Engineer: The target is an ACT domain-containing protein from Telmatospirillum: MNAALPPTLTTHLVSVVADADPGLLARLSGVLARLEILPLQIYSRLHQDAERRGGQADDNSAHLEIDLYLSAASAGNKDRLVALLRAMVGVESVATSA

The starting antibody Fv is: VH: QVQLVQSGAEVKKPGSSVKVSCKASGGSISRDIISWVRQAPGQGLEWMGWILLLFSFTNYAQKFQGRVIITADESSNTAYMELNSLKSEDTAVYYCAKDLNLRDSSGIYHNPRALDIWGQGTMVTVSS VL: DIVLTQTPLSLPVSLGDQASISCRSSQSLVGALGNTYLHWYLQKPGQSPKLLIYKASNRASGVPDRFSGSGSGTDFTLKISRVEAEDLGVYFCSQGYKNYRPTFGAGTKLELK

A model of the two together, with the target as the first chain:
């Protein structure tokens, strides 16, 4: 359950899809620290592949989805954050809101 | 359109080092990943490592770990690759290449590690 | 590391022929969102490699529609519907699976009979 965001603040969402790698959240926190970004909220969810490939035995059936909610004050760092996340081993995609 | 221009050919002795530059024009590459790929005469392509110019964040192929140093100067829009302890088998053309920046119609960045823009290559000859 | 095996290593053709080049990966290149991280390059004689196809089937900017890529999982094919002289050179497949270490196939030389 996500906490409601303050209605008077513009927020920016950065979403990451990545491997279910135990160390990924630690590496992501390191990127935030390097950029001196303190997100308003961080949500991390482990997903199982909902559509298995014919009863497949592929070890890649799970992935991690991470949502970062950033204040408007962090907007100048958003492009740098995206660049660092896109360079991170195990990260498949990065999505941003307006 | 970004263009990558590399430094000129070099002839080196075994045991020495070489540093190849890769300067971008036509746009900033500060938030881009630049890969270094080499090709020995008559052979295929071999990835050596990459750098994100922002904060000089690097990743090296295991084969080159300890011998390769990839750096960047963000203010001059230039990446560098230095290869140390050269051997005759390091004779190759060295390329820099920029990752494709792909954003789909839904606004999602996909990072496929496809190399869309390549420098002209730098021949490094190591002769004893 | 992910191994890419290309066949054939040499493909003699006549101009106007259809050509087909195969790339096989040692593991699946399909990500969590269904994207496939397999790419094709052409290196013409004396030139740098150029991106032709990314994500298995998407033509890069300026690539003629006679080039098509297909495949998913571990088996991939590049087809050229009518070979022209400018298509001669060496074709490489490569993978960029989830920002792990990229690798290249050994190449397929497309040459005149």
């Amino acid at each position: 359950m996500n906490a409601a965001l303050p209605p008077t603040l513009t927020t920016h969402l950065v979403s990451v899809v990545a491997d279910a790698d135990p160390g990924l959240l630690a590496r992501l926190s390191g990127v935030l620290a390097r950029l001196e970004i303190l997100p308003l909220q961080i949500y991390s969810r482990l997903h199982q592949d909902a559509e298995r490939r014919g009863g497949q035995a592929d070890d890649n059936s799970a992935h991690l989805e991470i949502d970062l909610y950033l204040s408007a004050a962090s907007a100048g760092n958003k492009d740098r954050l995206v660049a660092l996340l896109r360079a991170m081993v195990g990260v498949e995609s990065v999505a941003t809101s307006a | 359109q970004v263009q990558l221009v590399q430094s000129g050919a070099e002839v080196k002795k075994p045991g020495s080092s070489v540093k190849v530059s890769c300067k971008a024009s036509g746009g900033s590459i500060s938030r881009d990943i630049i890969s270094w790929v080499r090709q020995a005469p008559g052979q295929g392509l071999e990835w050596m490592g990459w750098i994100l110019l922002l904060f000089s964040f690097t990743n090296y192929a295991q084969k080159f770990q300890g011998r390769v140093i990839i750096t960047a100067d963000e203010s001059s829009n230039t990446a560098y690759m230095e290869l140390n302890s050269l051997k005759s088998e390091d004779t190759a053309v060295y390329y820099c290449a920029k990752d494709l920046n792909l954003r789909d119609s839904s606004g999602i960045y996909h990072n496929p590690r496809a190399l869309d823009i390549w420098g002209q290559g730098t021949m490094v000859t190591v002769s004893s | 590391d992910i191994v890419l095996t290309q066949t054939p290593l040499s493909l003699p053709v006549s101009l106007g022929d259809q050509a087909s080049i195969s790339c096989r990966s040692s593991q699946s290149l399909v990500g969590a969102l269904g994207n496939t991280y397999l790419h094709w390059y052409l290196q013409k004689p004396g030139q740098s490699p150029k991106l032709l196809i990314y994500k298995a089937s998407n033509r890069a900017s300026g690539v003629p529609d006679r080039f098509s890529g297909s495949g998913s999982g571990t088996d991939f094919t590049l087809k050229i519907s009518r070979v022209e002289a400018e298509d001669l050179g060496v074709y490489f497949c490569s993978q960029g699976y989830k920002n792990y270490r990229p690798t290249f196939g050994a190449g397929t030389k497309l040459e005149l009979k």

Where does it sit?

Analyst: The heavy chain (HC) covers a helical patch, including target R80, A83, L84, R86 and A87, and reaches the strand around V94. The light chain (LC) meets target D19, E92 and the loop around G90. Numbering is sequential along each chain, and antibody residues always carry HC or LC. The structures and binding effects are all computed, so however reasonable they look, they remain predictions. Each design is compared with the baseline, the best one so far.

Engineer: What does LC Y37H, in CDR-L1, do?

Analyst: It is expected to make little difference. The tyrosine lies against target E92 and hydrogen-bonds to it, while the shorter histidine hardly reaches it. A new bond from HC R113 to the backbone of target R86 may compensate. The baseline stays.

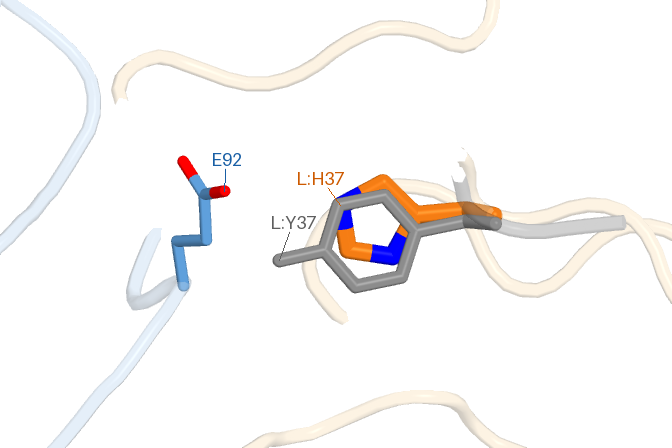
LC Y37H beside target E92, with the old side chain gray, the new one orange and target residues blue. Dashes in these pictures mark polar contacts in a single prediction; some don't hold up in repeat predictions, and the text doesn't count them.

Engineer: And HC F55V, in CDR-H2?

Analyst: No real change is expected, so it is not kept. Valine gives up the ring's contacts with target R34 and L35, but holds L84 and picks up R80. HC R31 also trades its closeness to target R80 for a salt bridge with D79. A smaller hydrophobic residue seems adequate here.

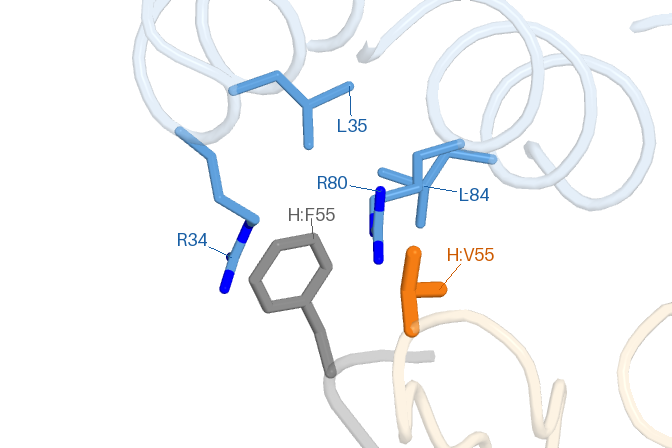
HC F55V with target R34, L35, R80 and L84.

Engineer: What about HC L52Y with LC K98Y, in CDR-H2 and CDR-L3?

Analyst: That pair is expected to hurt. HC L52 nestles against target A83, L84 and A87, whereas tyrosine retains only A83. LC Y98 gains a hydrogen bond to target E92 but cannot make the lysine's salt bridge with D19. Either loss could be responsible, and both swaps are dropped.

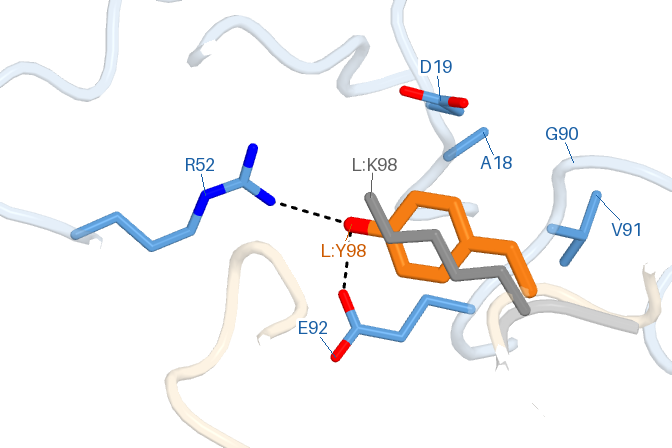
LC K98Y with target A18, D19, R52, G90, V91 and E92.

Engineer: How does LC Y97A, in CDR-L3, fare?

Analyst: Predicted binding holds about level. The tyrosine only grazes target N60, and alanine makes no lasting contact, so the ring probably contributes little. Some contacts shift around target A87 and G90, but the baseline stands.

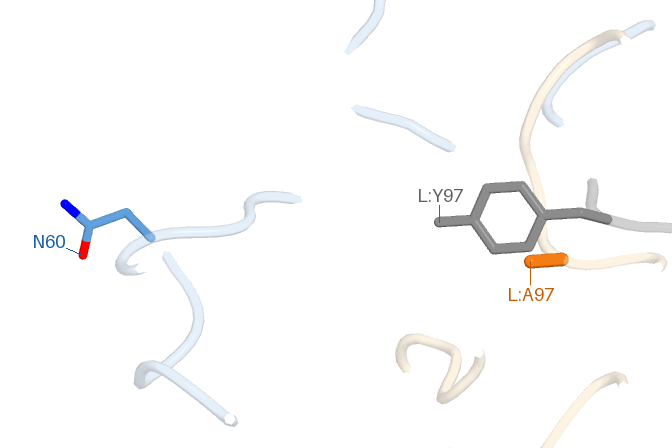
LC Y97A near target N60.

Engineer: Suppose we combine HC L52S with LC L33F, in CDR-L1.

Analyst: This is expected to hurt badly, and it is discarded. In the baseline, HC L52 covers the target helix, while LC L33 touches target V17 and bonds to E92 through its backbone. The new design has no reliable placement, so its contacts cannot be read. Serine may strip away hydrophobic cover, or phenylalanine may crowd its site.

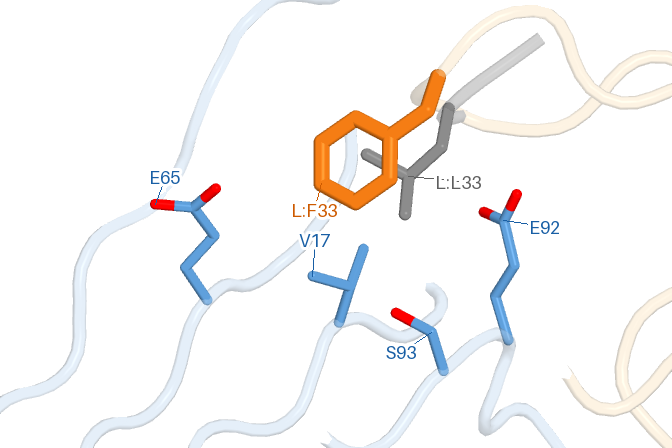
LC L33F with target V17, E65, E92 and S93.

Engineer: And HC F57Y/L100K, in CDR-H2 and CDR-H3?

Analyst: The expected effect is neutral. HC Y57 keeps the phenylalanine's contact with target A87 but loses L84. HC position 100 only skims target R86 as leucine or lysine, which may be why the added positive charge is tolerated. Neither swap is adopted.

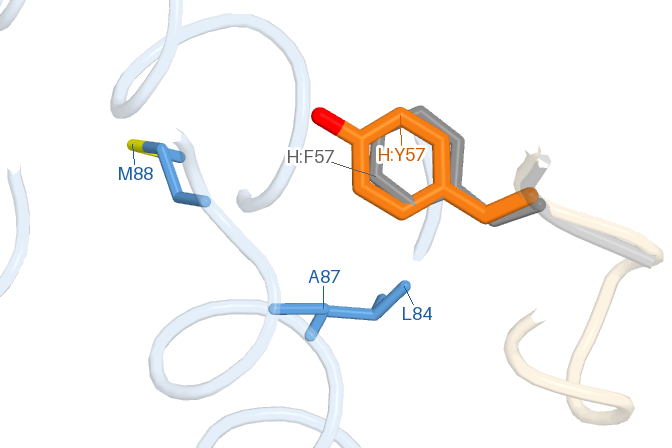
HC F57Y with target L84, A87 and M88.

Engineer: What happens with HC N111V, in CDR-H3?

Analyst: It is expected to help. Asparagine hydrogen-bonds to both the side chain and backbone of target R86. Valine gives up those bonds but still rests against R86, and now contacts target E92 and forms a backbone-to-backbone hydrogen bond with it. Beta-branched residues favor an extended chain, so valine plausibly sets the loop up to pair with the target strand. This becomes the baseline.

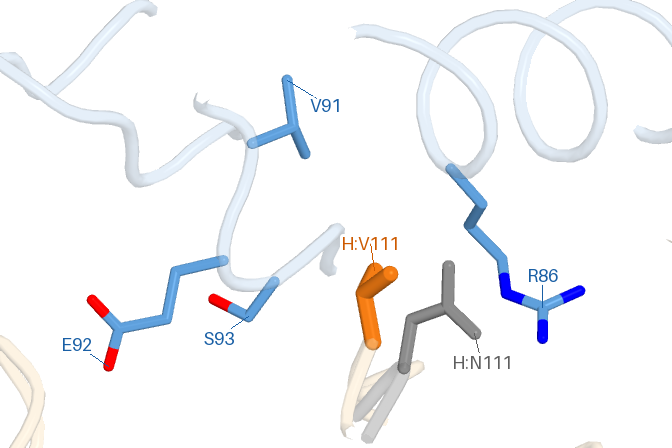
HC N111V with target R86, V91, E92 and S93.

Engineer: From there, what about HC F55G with LC Y97L?

Analyst: Together they are expected to hurt, so the baseline stays. Glycine loses the ring's hold on target R34, L35 and L84, while LC position 97 has no lasting contact before or after. Since valine was tolerated at HC 55, removing the side chain altogether is the likelier cause, though this design does not isolate it.

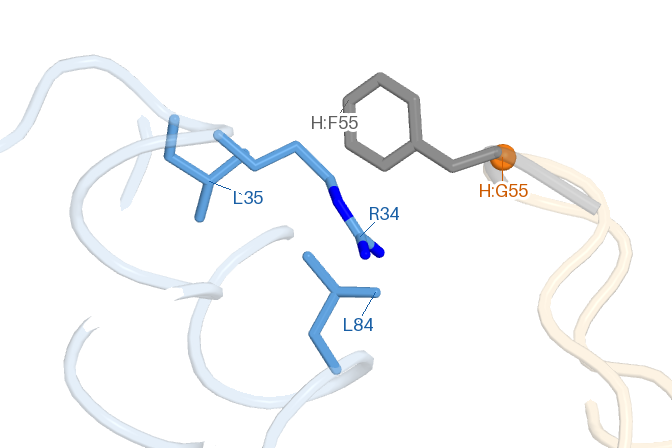
HC F55G with target R34, L35 and L84.

Engineer: How about HC Y109S/V111Y, both in CDR-H3?

Analyst: The pair is expected to hurt and is left behind. HC Y109 lies against target V82, R86 and V94 and pairs with the V94 backbone, whereas serine only brushes R86 and V94. HC Y111 keeps target R86 but loses E92, backbone bond included. The loop appears to come loose from the strand, and either swap could contribute.

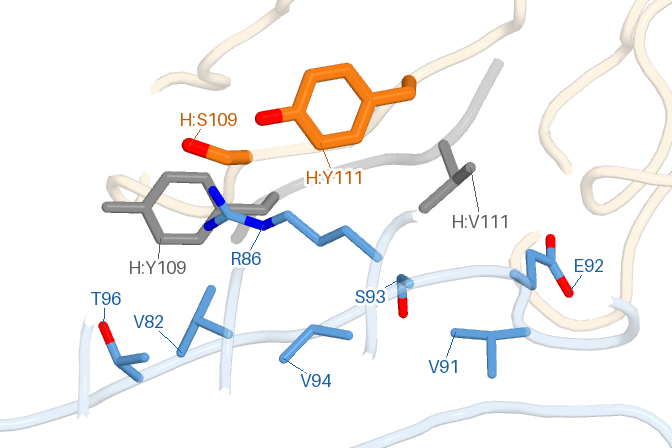
HC Y109S/V111Y with target V82, R86, V91, E92, S93, V94 and T96.

Engineer: And HC R31Y/I108T, in CDR-H1 and CDR-H3?

Analyst: These are expected to help, and both join the baseline. HC R31 puts a positive charge close to target R80. Tyrosine removes that repulsion, settles against R80 and keeps the contact with A83. HC T108 touches target A95 just as isoleucine does. Charge relief is the more apparent explanation, but the credit belongs to the pair.

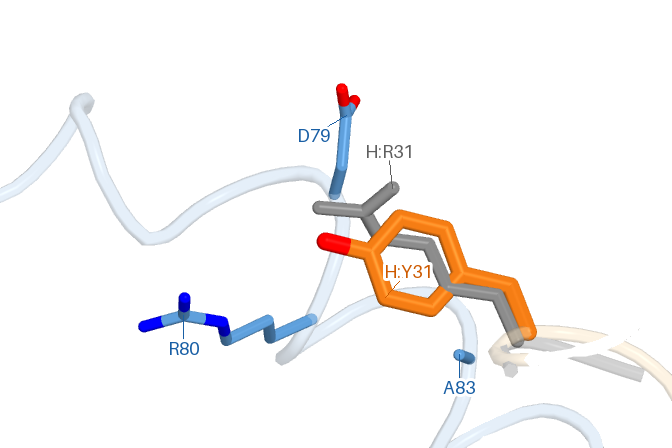
HC R31Y with target D79, R80 and A83.

Engineer: What does HC V111Y do alone?

Analyst: On its own it is expected to hurt. Tyrosine touches target R86 and V94, but again loses the contact and backbone bond with E92. The bulky ring probably keeps the loop from lying close to the strand, so this swap could account for the earlier pair's decline. Valine stays.

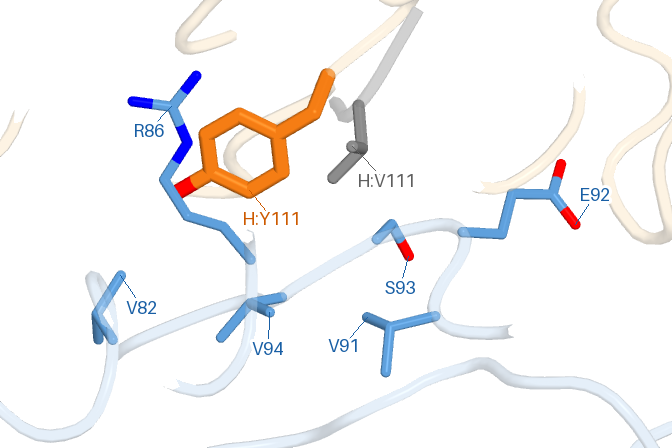
HC V111Y with target V82, R86, V91, E92, S93 and V94.

Engineer: What about LC A32S/Y97F, in CDR-L1 and CDR-L3?

Analyst: They are expected neither to help nor to hurt, and are not kept. LC S32 preserves alanine's contact with target H63 and its backbone bond to E92, and adds a side-chain bond to E92. That may do little more than replace a bond to water. LC position 97 remains clear of the target.

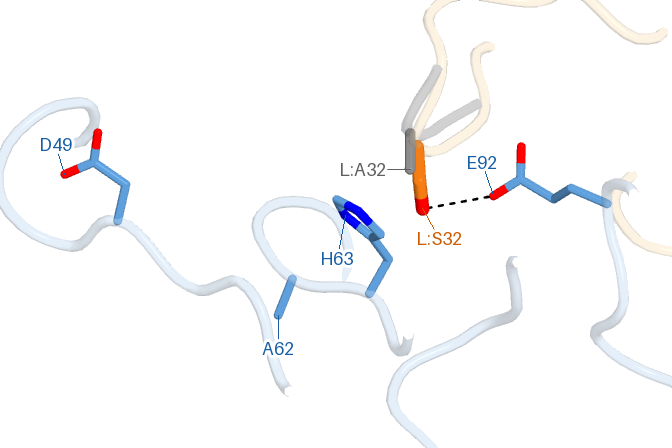
LC A32S with target D49, A62, H63 and E92.

Engineer: And HC F57I/R103Y, in CDR-H2 and CDR-H3?

Analyst: This design is expected to help, and it becomes the baseline. At HC 57, phenylalanine is by now touching target A87, and isoleucine contacts L84 instead, a natural hydrophobic partner. HC 103 only grazes target T96 as either residue, but HC G107 gains a backbone-to-backbone bond with T96. The benefit could come from the helix contact, the longer strand pairing, or both.

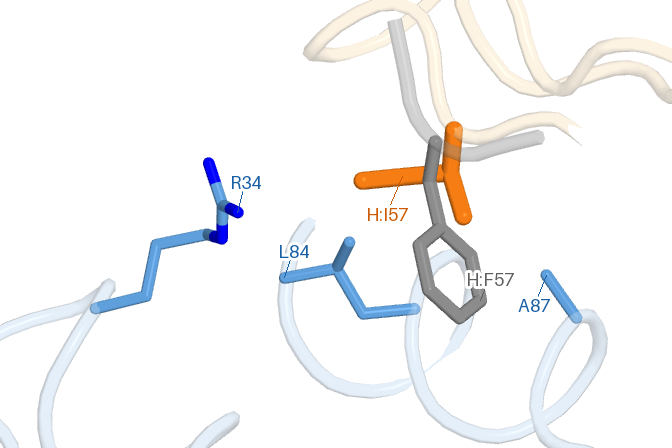
HC F57I with target R34, L84 and A87.

Engineer: How does HC L54I/Y109Q, in the same two loops, compare?

Analyst: It is expected to hurt, so it is set aside. HC I54 meets target R80 as leucine does. HC Q109 keeps the backbone bond with target V94 and hydrogen-bonds to R86, but loses V82. Meanwhile HC G107 lets go of target T96, and HC R113 comes close to the like-charged R86. No single change can be blamed.

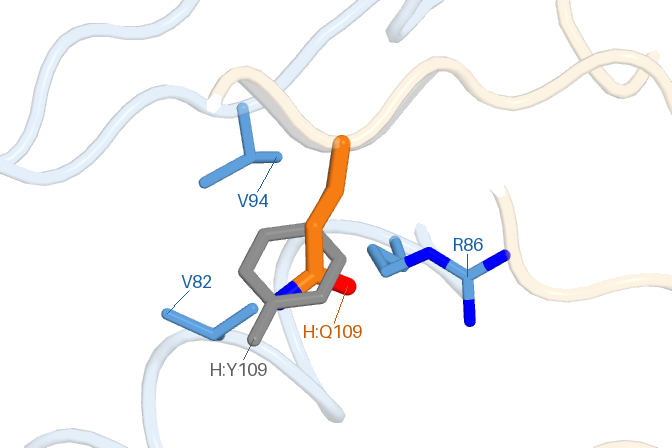
HC Y109Q with target V82, R86 and V94.

Engineer: What about HC Y109G with LC Y37F?

Analyst: Little net change is expected, and the baseline stays. HC G109 loses the ring's contacts with target V82 and R86, yet keeps the V94 backbone bond, and both its backbone and that of HC H110 now bond to R86. LC F37 still touches target E92, without the hydroxyl's bond. The new bonds may offset these losses and those at target A95 and T96. The HC 109 ring therefore looks dispensable, and losing V82 is unlikely to explain the glutamine design by itself.

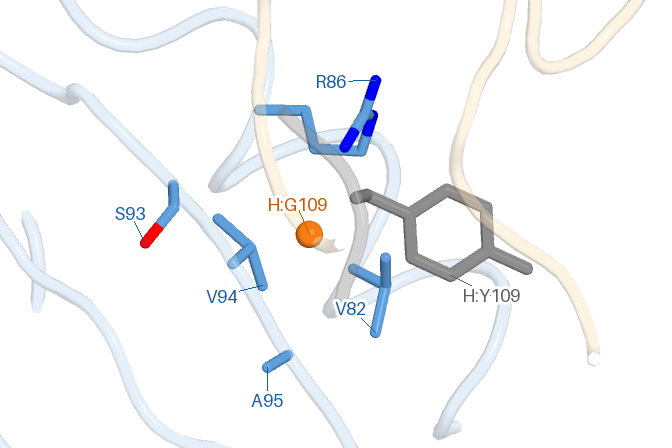
HC Y109G with target V82, R86, S93, V94 and A95.

Engineer: And HC Y109M alone?

Analyst: Binding is predicted to stay much the same. Methionine reproduces the tyrosine's contacts with target V82 and R86 and its backbone bond with V94, so a flexible hydrophobic chain seems a fair substitute. The bond from HC G107 to target T96 goes, while HC I33 and L100 gain contact with target R86. Tyrosine is retained.

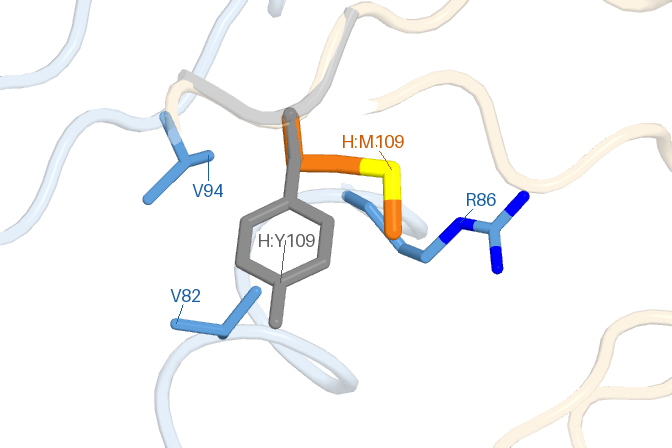
HC Y109M with target V82, R86 and V94.

Engineer: What does LC V30L, in CDR-L1, do?

Analyst: No appreciable effect is expected. Valine only just reaches target R52, and leucine makes no persistent contact, so this side chain seems peripheral. The baseline is unchanged.

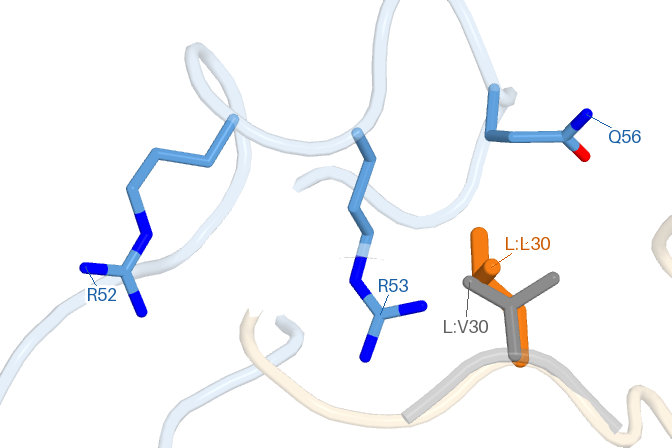
LC V30L with target R52, R53 and Q56.

Engineer: Which design comes out best overall?

Analyst: The one with HC R31Y/F57I/R103Y/I108T/N111V and the original LC. It is predicted to bind far better than the start, with a confidently modelled interface. Its sequence is: VH: QVQLVQSGAEVKKPGSSVKVSCKASGGSISYDIISWVRQAPGQGLEWMGWILLLFSITNYAQKFQGRVIITADESSNTAYMELNSLKSEDTAVYYCAKDLNLYDSSGTYHVPRALDIWGQGTMVTVSS VL: DIVLTQTPLSLPVSLGDQASISCRSSQSLVGALGNTYLHWYLQKPGQSPKLLIYKASNRASGVPDRFSGSGSGTDFTLKISRVEAEDLGVYFCSQGYKNYRPTFGAGTKLELK

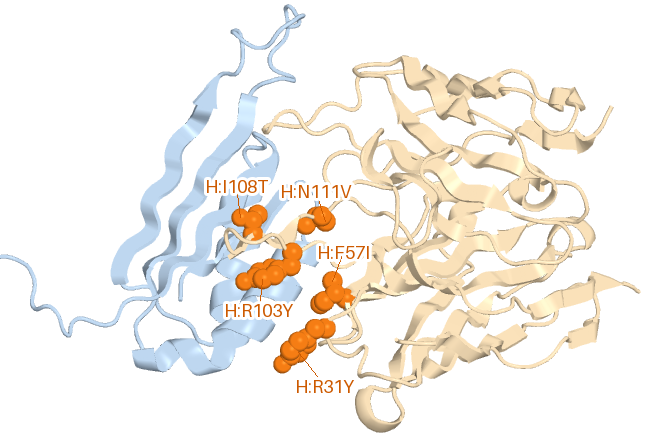
The final complex, with the target pale blue, the binder pale orange and side chains that differ from the start as orange spheres.

Engineer: So what does this target want from a binder?

Analyst: The predictions favor hydrophobic cover over target A83, L84 and A87, supplied by HC I33, W50, L52, F55 and I57. Both designs replacing HC L52 fare worse, though each carries another swap. HC 55 can shrink to valine, but glycine looks risky. Beside target R80, they favor an uncharged residue such as HC Y31 over arginine, a change seen only together with HC I108T.

Along the target strand, they favor backbone pairing from HC V111, Y109 and G107 to target E92, V94 and T96. HC 111 has the clearest preference: compact valine does better than asparagine, and tyrosine is to be avoided. HC 109 is more forgiving, accepting methionine, or glycine alongside LC Y37F, although the paired designs with serine or glutamine there fall behind.

On the LC side, the favored design keeps positive LC K98 and hydrogen-bonding LC Y100 at target D19, LC N99 bonded to the target backbone at R86 and M88, and LC L33 against target V17. Adding or removing side-chain hydrogen bonds to target E92 changes little, as do swaps at LC 30 and 97. Overall, the predictions favor close hydrophobic fit on the helix and backbone pairing along the strand over extra polar side-chain bonds.